The target is the P/Homo B domain of leupeptin-inactivating enzyme 1 from Streptomyces exfoliatus.

Target sequence: VPPGQSFENTADVNVPDSPAAAVSSPITVSGVTGNAPATTKVDVNIVHTYRGDLVVDLVAPDGTVYNLHNRSGGSADNLVQTYTVNASSEVANGVWNLRVKDTAAQDVGYINSWKITF

Starting minibinder sequence: SLRRLKRRVREALRRALAEYRRAVAEAGGPASARSEAFLRNFAGIMIRKLELLHRRGASEEELERQFEMMRERMRAALGVLIRRRLRRIRAALQ

Computed backbone of the complex, before any changes:
């Protein structure tokens, strides 16, 4: 089995305070035959003063949403995590988005980088 | 000039830590080790981003722009950390 293919976005994207809309960071995937695997990995690096306020989703090219993080961790800072996502129903090629919403005021952060690996 | 920007990140960190400690001391309570660790980690992230951009051929102007943006984010986070710590100190004194 060939090694997985990785795609990364290292551009910073500010995460505005609540009630602002979610922000997205795109990755365009190309050159992958067929669907994403059941073992799709998503590496997330978000700098934030309160990760317990964050909702983080992976959005597939067809718009299907896979929730990665839903306000866990309380007052802990930053979200640096690897997630395994069964995205096997999704065509791999296309634009994937990491979508981040801060659900409470008074804290600041930004998407530092993220990576998807098939 | 990457070396100069890295020195400026460390200077920004030193100033942020000093400001945090001064504000907390004036309020009469202890500093938070977690808050200081957050600031140190932030500086590390800044350095790694500048190194990455430099390796990818970013211009001096782009490196400077990225440094300034990240410095402003560090200062915003510093404000949050100070305000939260002071609220906790003041609540404990009541």
């Amino acid at each position: 089995v060939p090694p997985g293919q990785s795609f990364e976005n290292t551009a910073d994207v500010n995460v505005p305070d609540s009630p602002a809309a979610a922000v997205s960071s795109p990755i365009t995937v190309s050159g992958v035959t067929g669907n994403a695997p059941a073992t799709t990995k998503v590496d997330v690096n978000i700098v934030h003063t309160y990760r317990g306020d964050l909702v983080v989703d992976l959005v597939a090219p067809d718009g299907t949403v896979y929730n990665l993080h839903n306000r866990s961790g309380g007052s802990a800072d930053n979200l640096v995590q690897t997630y395994t996502v069964n995205a096997s129903s999704e065509v791999a090629n296309g634009v994937w988005n990491l979508r981040v919403k801060d659900t409470a005021a008074q804290d600041v952060g930004y998407i530092n980088s993220w990576k998807i690996t098939f | 000039s990457l070396r100069r920007l890295k020195r400026r990140v460390r200077e920004a960190l030193r100033r942020a830590l000093a400001e945090y400690r001064r504000a907390v001391a004036e309020a009469g309570g202890p500093a938070s080790a977690r808050s200081e660790a957050f600031l140190r980690n932030f500086a590390g992230i800044m350095i790694r981003k500048l190194e990455l951009l430099h390796r990818r051929g970013a211009s001096e102007e782009e490196l400077e722009r990225q440094f300034e943006m990240m410095r402003e984010r560090m200062r915003a986070a510093l404000g949050v950390l100070i305000r939260r710590r002071l609220r906790r100190i003041r609540a404990a004194l009541q």

All structures and effects on binding described here come from computation rather than from measurement.

The first step, R73Q in helix 3 of the binder, comes out far behind the starting design in the prediction. Binder R73 forms a salt bridge with target D12, hydrogen-bonds to target N14 and lies against target D12 and Y110. Glutamine is shorter and uncharged, so it probably cannot sustain these interactions, and the mutant cannot be placed reliably on the target. The starting sequence remains the working design.

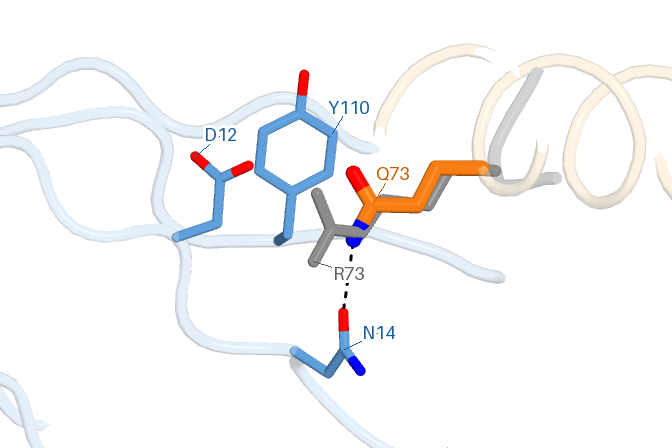
R73Q beside target D12, N14 and Y110, with the old side chain in gray, the new one in orange and target residues in blue. The close-ups each come from a single predicted structure, whose polar contacts are dashed; the description keeps to bonds found in a majority of the models.

A12V+R71E, in binder helices 1 and 3, leaves predicted binding about the same. Neither position makes lasting contact with the target before or after mutation, which may be why even a charge reversal is tolerated. The pair is not kept.

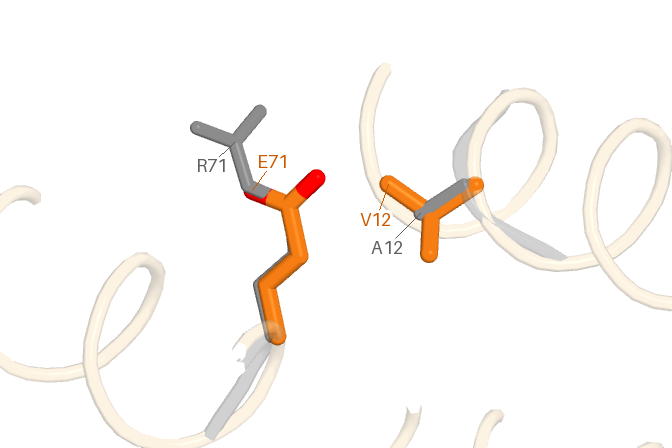
A12V+R71E, with no target residue near enough to be drawn.

M69A+M74L, both in helix 3, performs on a par with the working design in silico. Neither the methionines nor their replacements engage the target consistently, and the working design is unchanged.

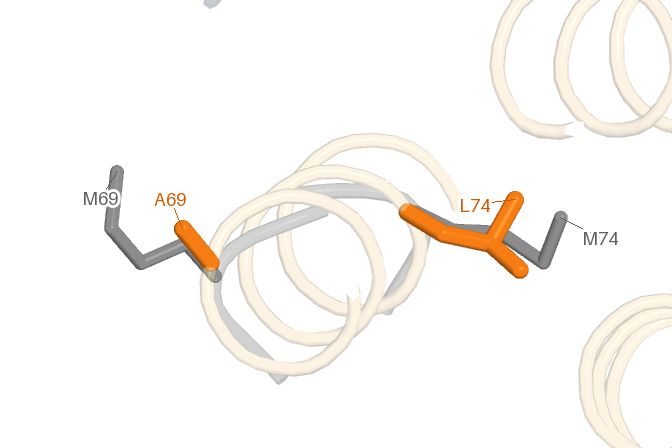
M69A+M74L, with no target residue within drawing range.

With F38H+R73N, the binder is far less likely to bind, by the model. Binder F38, in helix 2, rests against target H48, T49, D77 and N78. Histidine offers that patch a smaller, more polar ring, while asparagine at binder position 73 removes the charge that pairs with target D12. No dependable binding mode emerges, and the effects of the two mutations cannot be separated. Both are discarded.

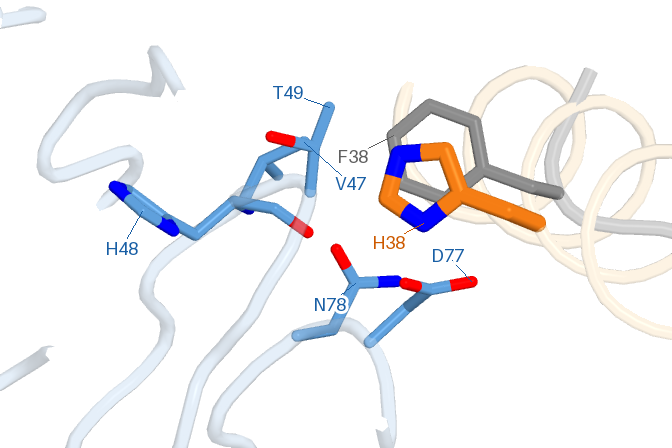
F38H with target V47, H48, T49, D77 and N78.

M70Q+R75E, in helix 3, is predicted to boost binding. Binder M70 only grazes target D12, whereas Q70 lies against target Y110 and hydrogen-bonds to it. Binder Q66 also gains a hydrogen bond to target D12, although binder V80 loses contact with target D107. Binder position 75 has no persistent partner in either form. The glutamine amide is therefore the more plausible source of the gain, but this step does not isolate it. Both mutations enter the working design.

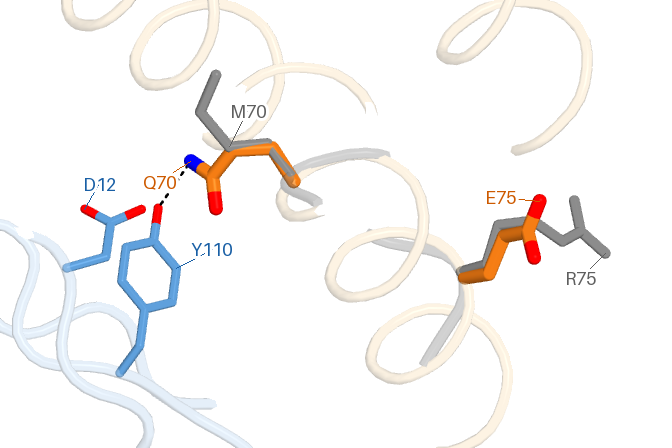
M70Q+R75E with target D12 and Y110.

A31S+M74L is expected to have little effect on affinity. Binder position 31, in a loop, and position 74, in helix 3, form no stable contacts with either the old or the new side chains. Binder V80 regains its contact with target D107 without evident benefit, and neither mutation is retained.

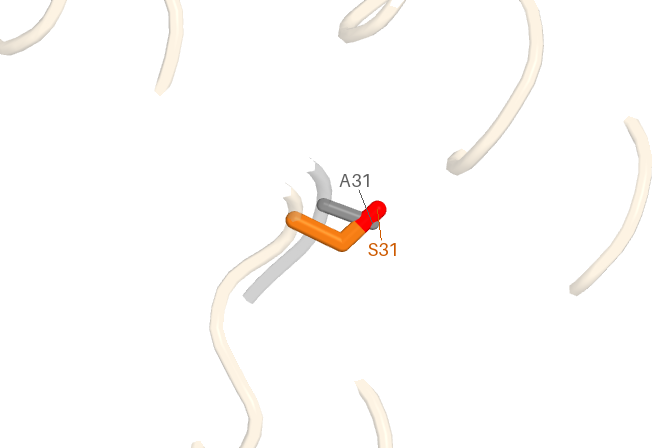
A31S, with no target residue close enough to show.

M69A+I82R, in helix 3, outperforms the working design in silico. Alanine gives up the marginal contact between binder M69 and target D12, and neither isoleucine nor arginine at binder position 82 holds on to the target. Binder V80 again meets target D107, but it also does so in the preceding, neutral step, so the contacts do not explain the gain. M69A was earlier part of a neutral pair, and neither mutation can be credited alone. Both are carried forward.

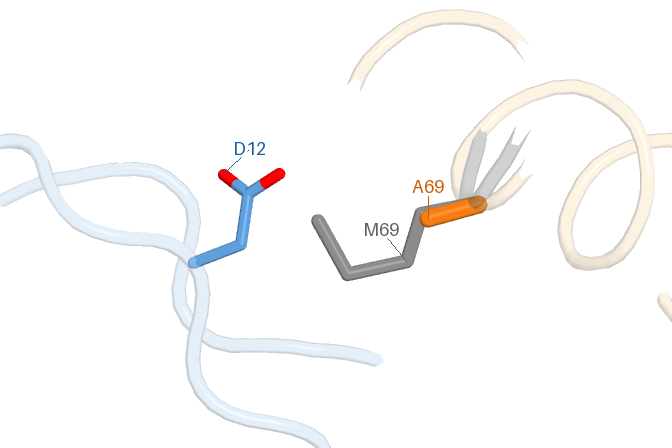
M69A beside target D12.

I45V+Q70M is expected to reduce affinity sharply. In helix 2, binder V45 settles against target V47, where I45 only brushes target V47, Y110 and N112. Restoring methionine at binder position 70 removes the hydrogen bond and packing with target Y110. Binder Q66, A76 and V80 also lose their contacts with target D12, V108 and D107, respectively. Added contacts from binder R34 to target S75 and D77 apparently do not compensate. The reversion is a likely cause, though I45V may contribute, and the pair is dropped.

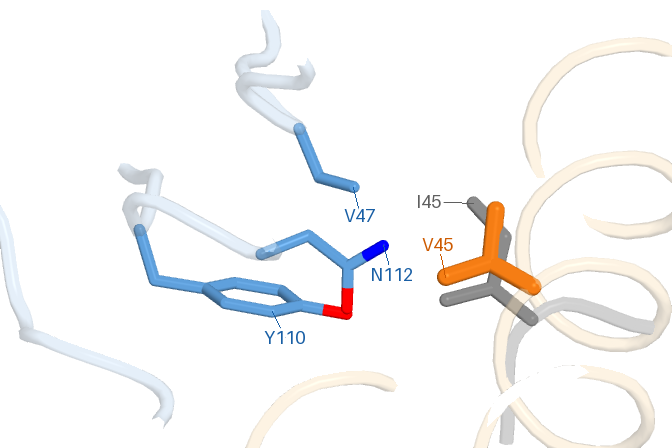
I45V with target V47, Y110 and N112.

K49R+V80A falls far behind in the prediction. Binder K49, in helix 2, forms a salt bridge with target D12 and hydrogen-bonds to the backbone of target T10 and to both backbone and side chain of target N112. Binder V80, in helix 3, fits against target T49, D107 and V108. Arginine keeps the charge but may be too bulky for the lysine site, and alanine would cover less surface than valine. The modelled complex is too uncertain to say which matters more, and neither is adopted.

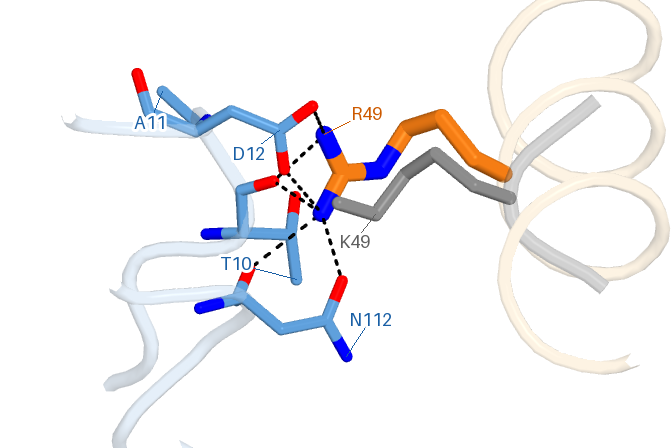
K49R with target T10, A11, D12 and N112.

R34L+K49Y, both in helix 2, is predicted to diminish binding greatly. Leucine cannot reproduce the hydrogen bond from binder R34 to the backbone of target S75, and tyrosine lacks the charge with which binder K49 meets target D12. Either loss could explain why the binder finds no well-defined position. The working design stands.

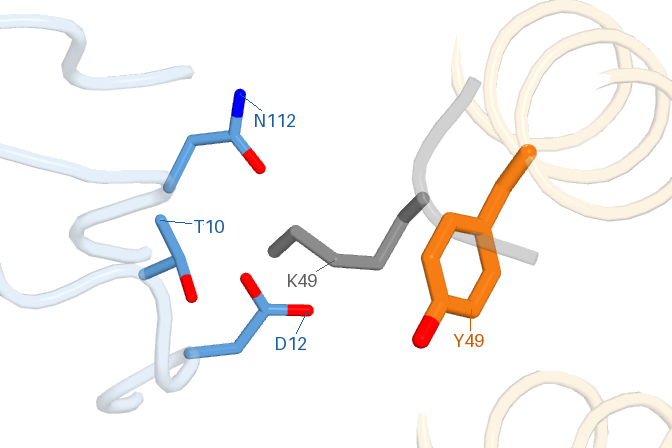
K49Y with target T10, D12 and N112.

By the model, N41T+R73N makes binding much less likely. Binder N41, in helix 2, has only a glancing contact with target N78, so suspicion falls mainly on the loss of binder R73, whose replacement alone is damaging in the first step. The mutant has no trustworthy bound arrangement and is set aside.

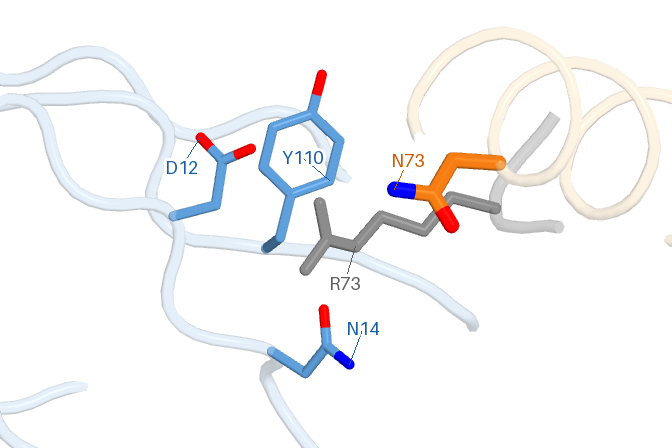
R73N with target D12, N14 and Y110.

L93R, near the binder's C terminus in helix 3, comes out slightly ahead in the prediction. Neither side chain maintains contact with the target, and a hydrogen bond from binder R83 to the backbone of target Q106 disappears. The contacts do not account for this small gain. L93R joins the working design.

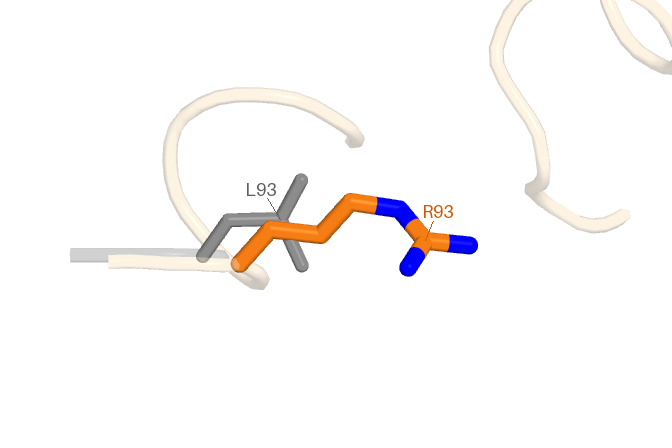
L93R, with no target residue near enough to appear.

R84H, in helix 3, underperforms by a wide margin in silico. Binder R84 forms salt bridges with target D77 and D107 and hydrogen-bonds to the backbone of target T49. Histidine, shorter and mostly neutral, manages only a hydrogen bond to target D107. New contacts from binder R34 to target S75 and from binder I45 to target V47 do not rescue it, suggesting that this acidic site needs both reach and positive charge. The binder keeps R84.

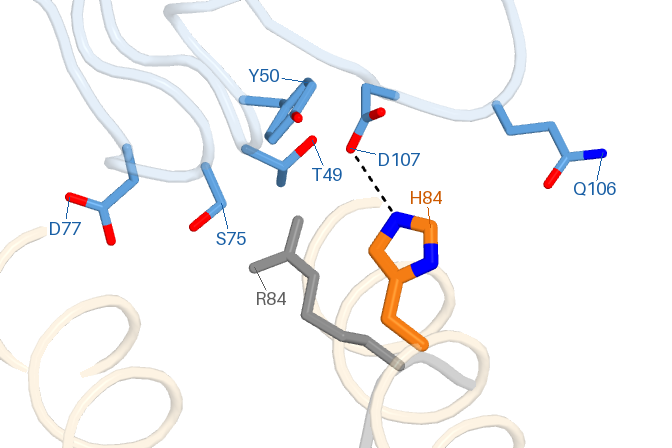
R84H with target T49, Y50, S75, D77, Q106 and D107.

A large reduction in affinity is expected for Q70Y. Binder Q70 both packs and hydrogen-bonds with target Y110, but the tyrosine finds no lasting partner, and the hydrogen bond from binder Q66 to target D12 is lost. Gains elsewhere, including a salt bridge from binder R56 to target E8, do not offset this. Together with the methionine variants, this suggests that the site favors a slender polar side chain over hydrophobic or aromatic bulk. The glutamine stays.

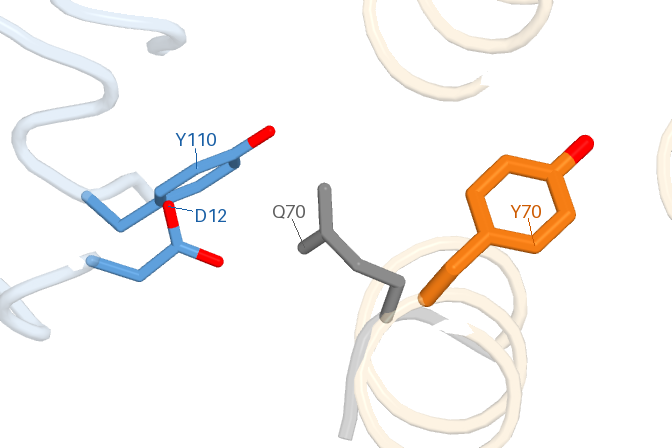
Q70Y with target D12 and Y110.

K49D is predicted to diminish binding severely. Aspartate still hydrogen-bonds to target N112, but it loses the lysine's bonds to the target backbone and puts a negative charge beside target D12, where the salt bridge was. Binder R73 also stops packing against target D12, while binder R48 gains a hydrogen bond to target N112. Charge repulsion probably adds to the cost of the lost bonds, and the mutation is rejected.

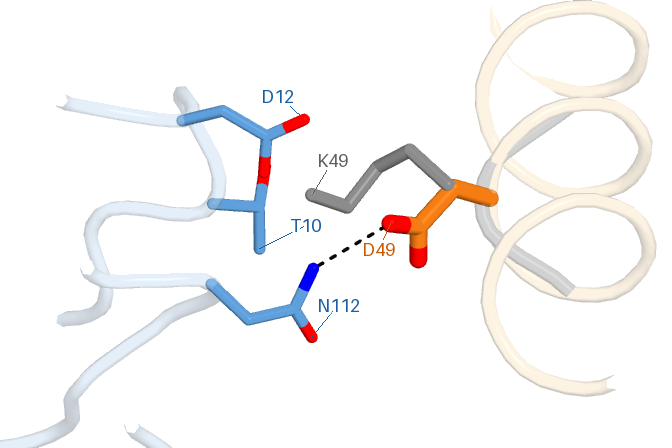
K49D with target T10, D12 and N112.

R73H+R84S lands far behind the working design in the prediction. This step removes the helix 3 arginines that pair with target D12 at one site and with target D77 and D107 at another. The binder's placement becomes uncertain, in keeping with the cost of replacing either arginine alone, and neither mutation is kept.

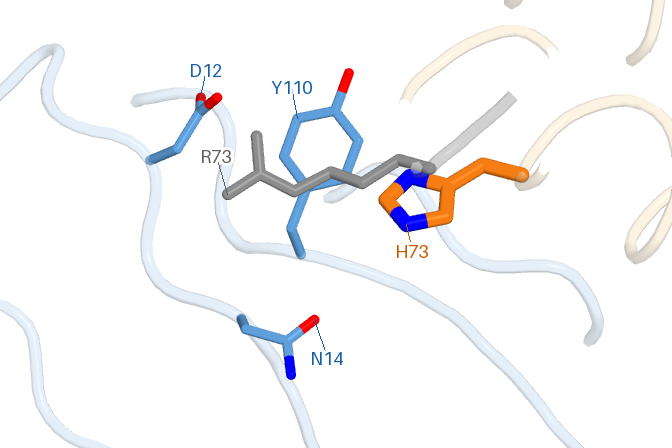
R73H with target D12, N14 and Y110.

The F38H+R73K variant is much less likely to bind, according to the model. Lysine preserves the charge at binder position 73 but lacks the flat guanidinium group that may let arginine engage target D12, N14 and Y110 together. Because binder F38 changes too and no reliable complex is obtained, the step does not show that lysine alone would fail. The pair is not retained.

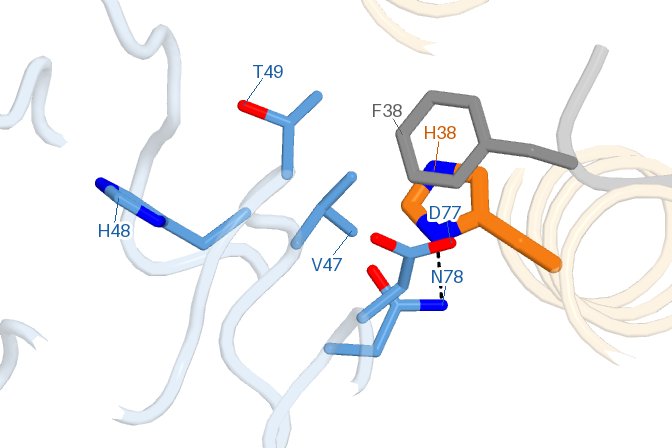
F38H among target V47, H48, T49, D77 and N78.

R34S+V80K strongly underperforms in silico. In the working design, binder R34 reaches the backbone of target S75 and forms a salt bridge with target D77; serine has neither its length nor its charge. Lysine at binder position 80 puts a long, charged chain where a compact valine sits against target T49, D107 and V108. Either change could underlie the lack of a settled binding mode, and both are discarded.

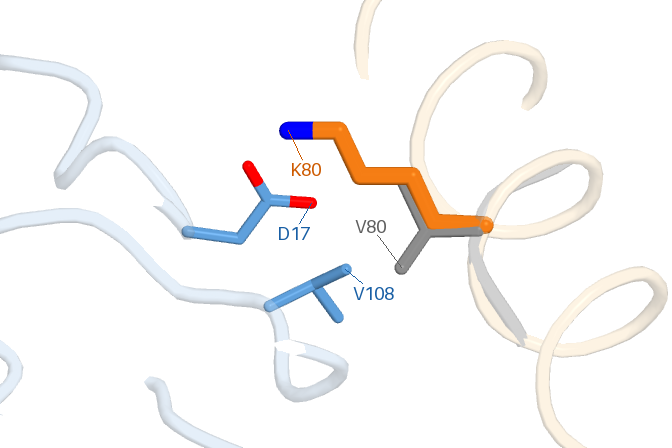
V80K with target D17 and V108, the old binder superimposed on the new pose.

N41H+A77Q is expected to lower affinity substantially. Binder H41, like the asparagine, only skims target N78. In helix 3, binder Q77 presses against target T49, whereas A77 makes only light contact with target T49 and V108. Binder I45 and R56 gain contacts with target V47 and E8, but binder K49 and Q70 lose their packing against target T10 and Y110, respectively. The larger side chain at binder position 77 may shift the helices on the target, although its effect is not isolated. Neither mutation is carried forward.

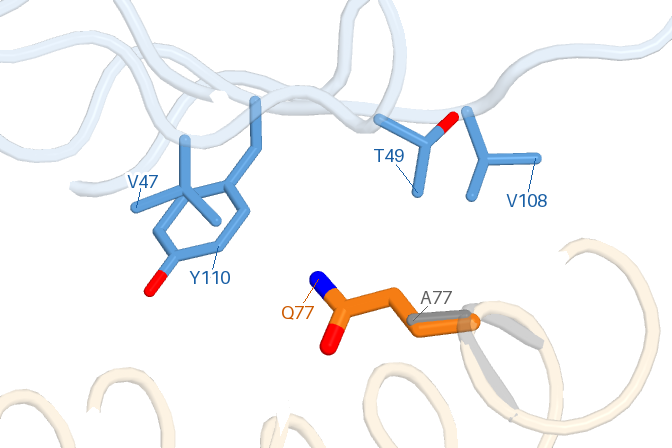
A77Q with target V47, T49, V108 and Y110.

The best design overall carries M69A+M70Q+R75E+I82R+L93R. It comes out far ahead of the starting design in the prediction, and its interface is modelled with confidence.

Final sequence: SLRRLKRRVREALRRALAEYRRAVAEAGGPASARSEAFLRNFAGIMIRKLELLHRRGASEEELERQFEAQRERMEAALGVLRRRRLRRIRAARQ

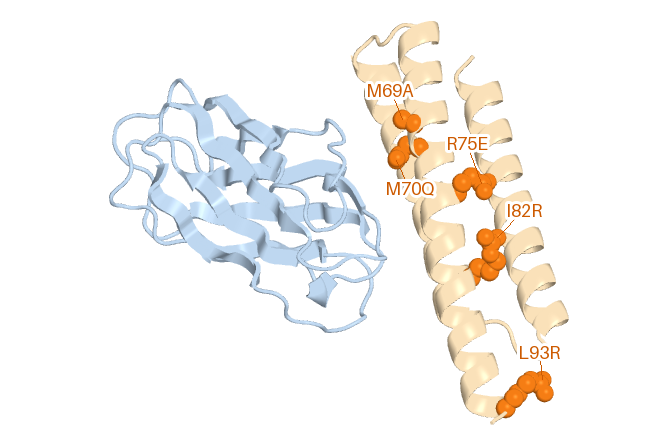
The whole final complex, with the target in pale blue, the binder in pale orange and side chains that differ from the start as orange spheres.

Against this target, the predictions favor a binder whose helices 2 and 3 bring long, positively charged side chains to the aspartates in the target's loops. Binder K49 and R73 pair with target D12, and binder R84 pairs with target D77 and D107; a single mutation at each of these positions sharply reduces predicted binding. Binder position 70 does best with glutamine, which engages target Y110 and is accompanied by a hydrogen bond from binder Q66 to target D12.

Around these polar contacts, the modelled interface uses aromatic binder F38 against target H48, T49, D77 and N78, compact binder V80 against target T49, D107 and V108, and basic binder R34 at target S75 and D77. These appear worth preserving, although they are changed only in pairs. Binder F42, L52, R56 and A76 also contact the target but are untested.

The predictions argue against an acidic residue at binder position 49, shorter neutral replacements for binder R73 or R84, tyrosine or probably methionine at binder position 70 and, less certainly, added bulk at binder positions 77 and 80. Binder positions without lasting target contacts tolerate the changes tried, including changes of charge, and appear to be the safest places to vary the sequence.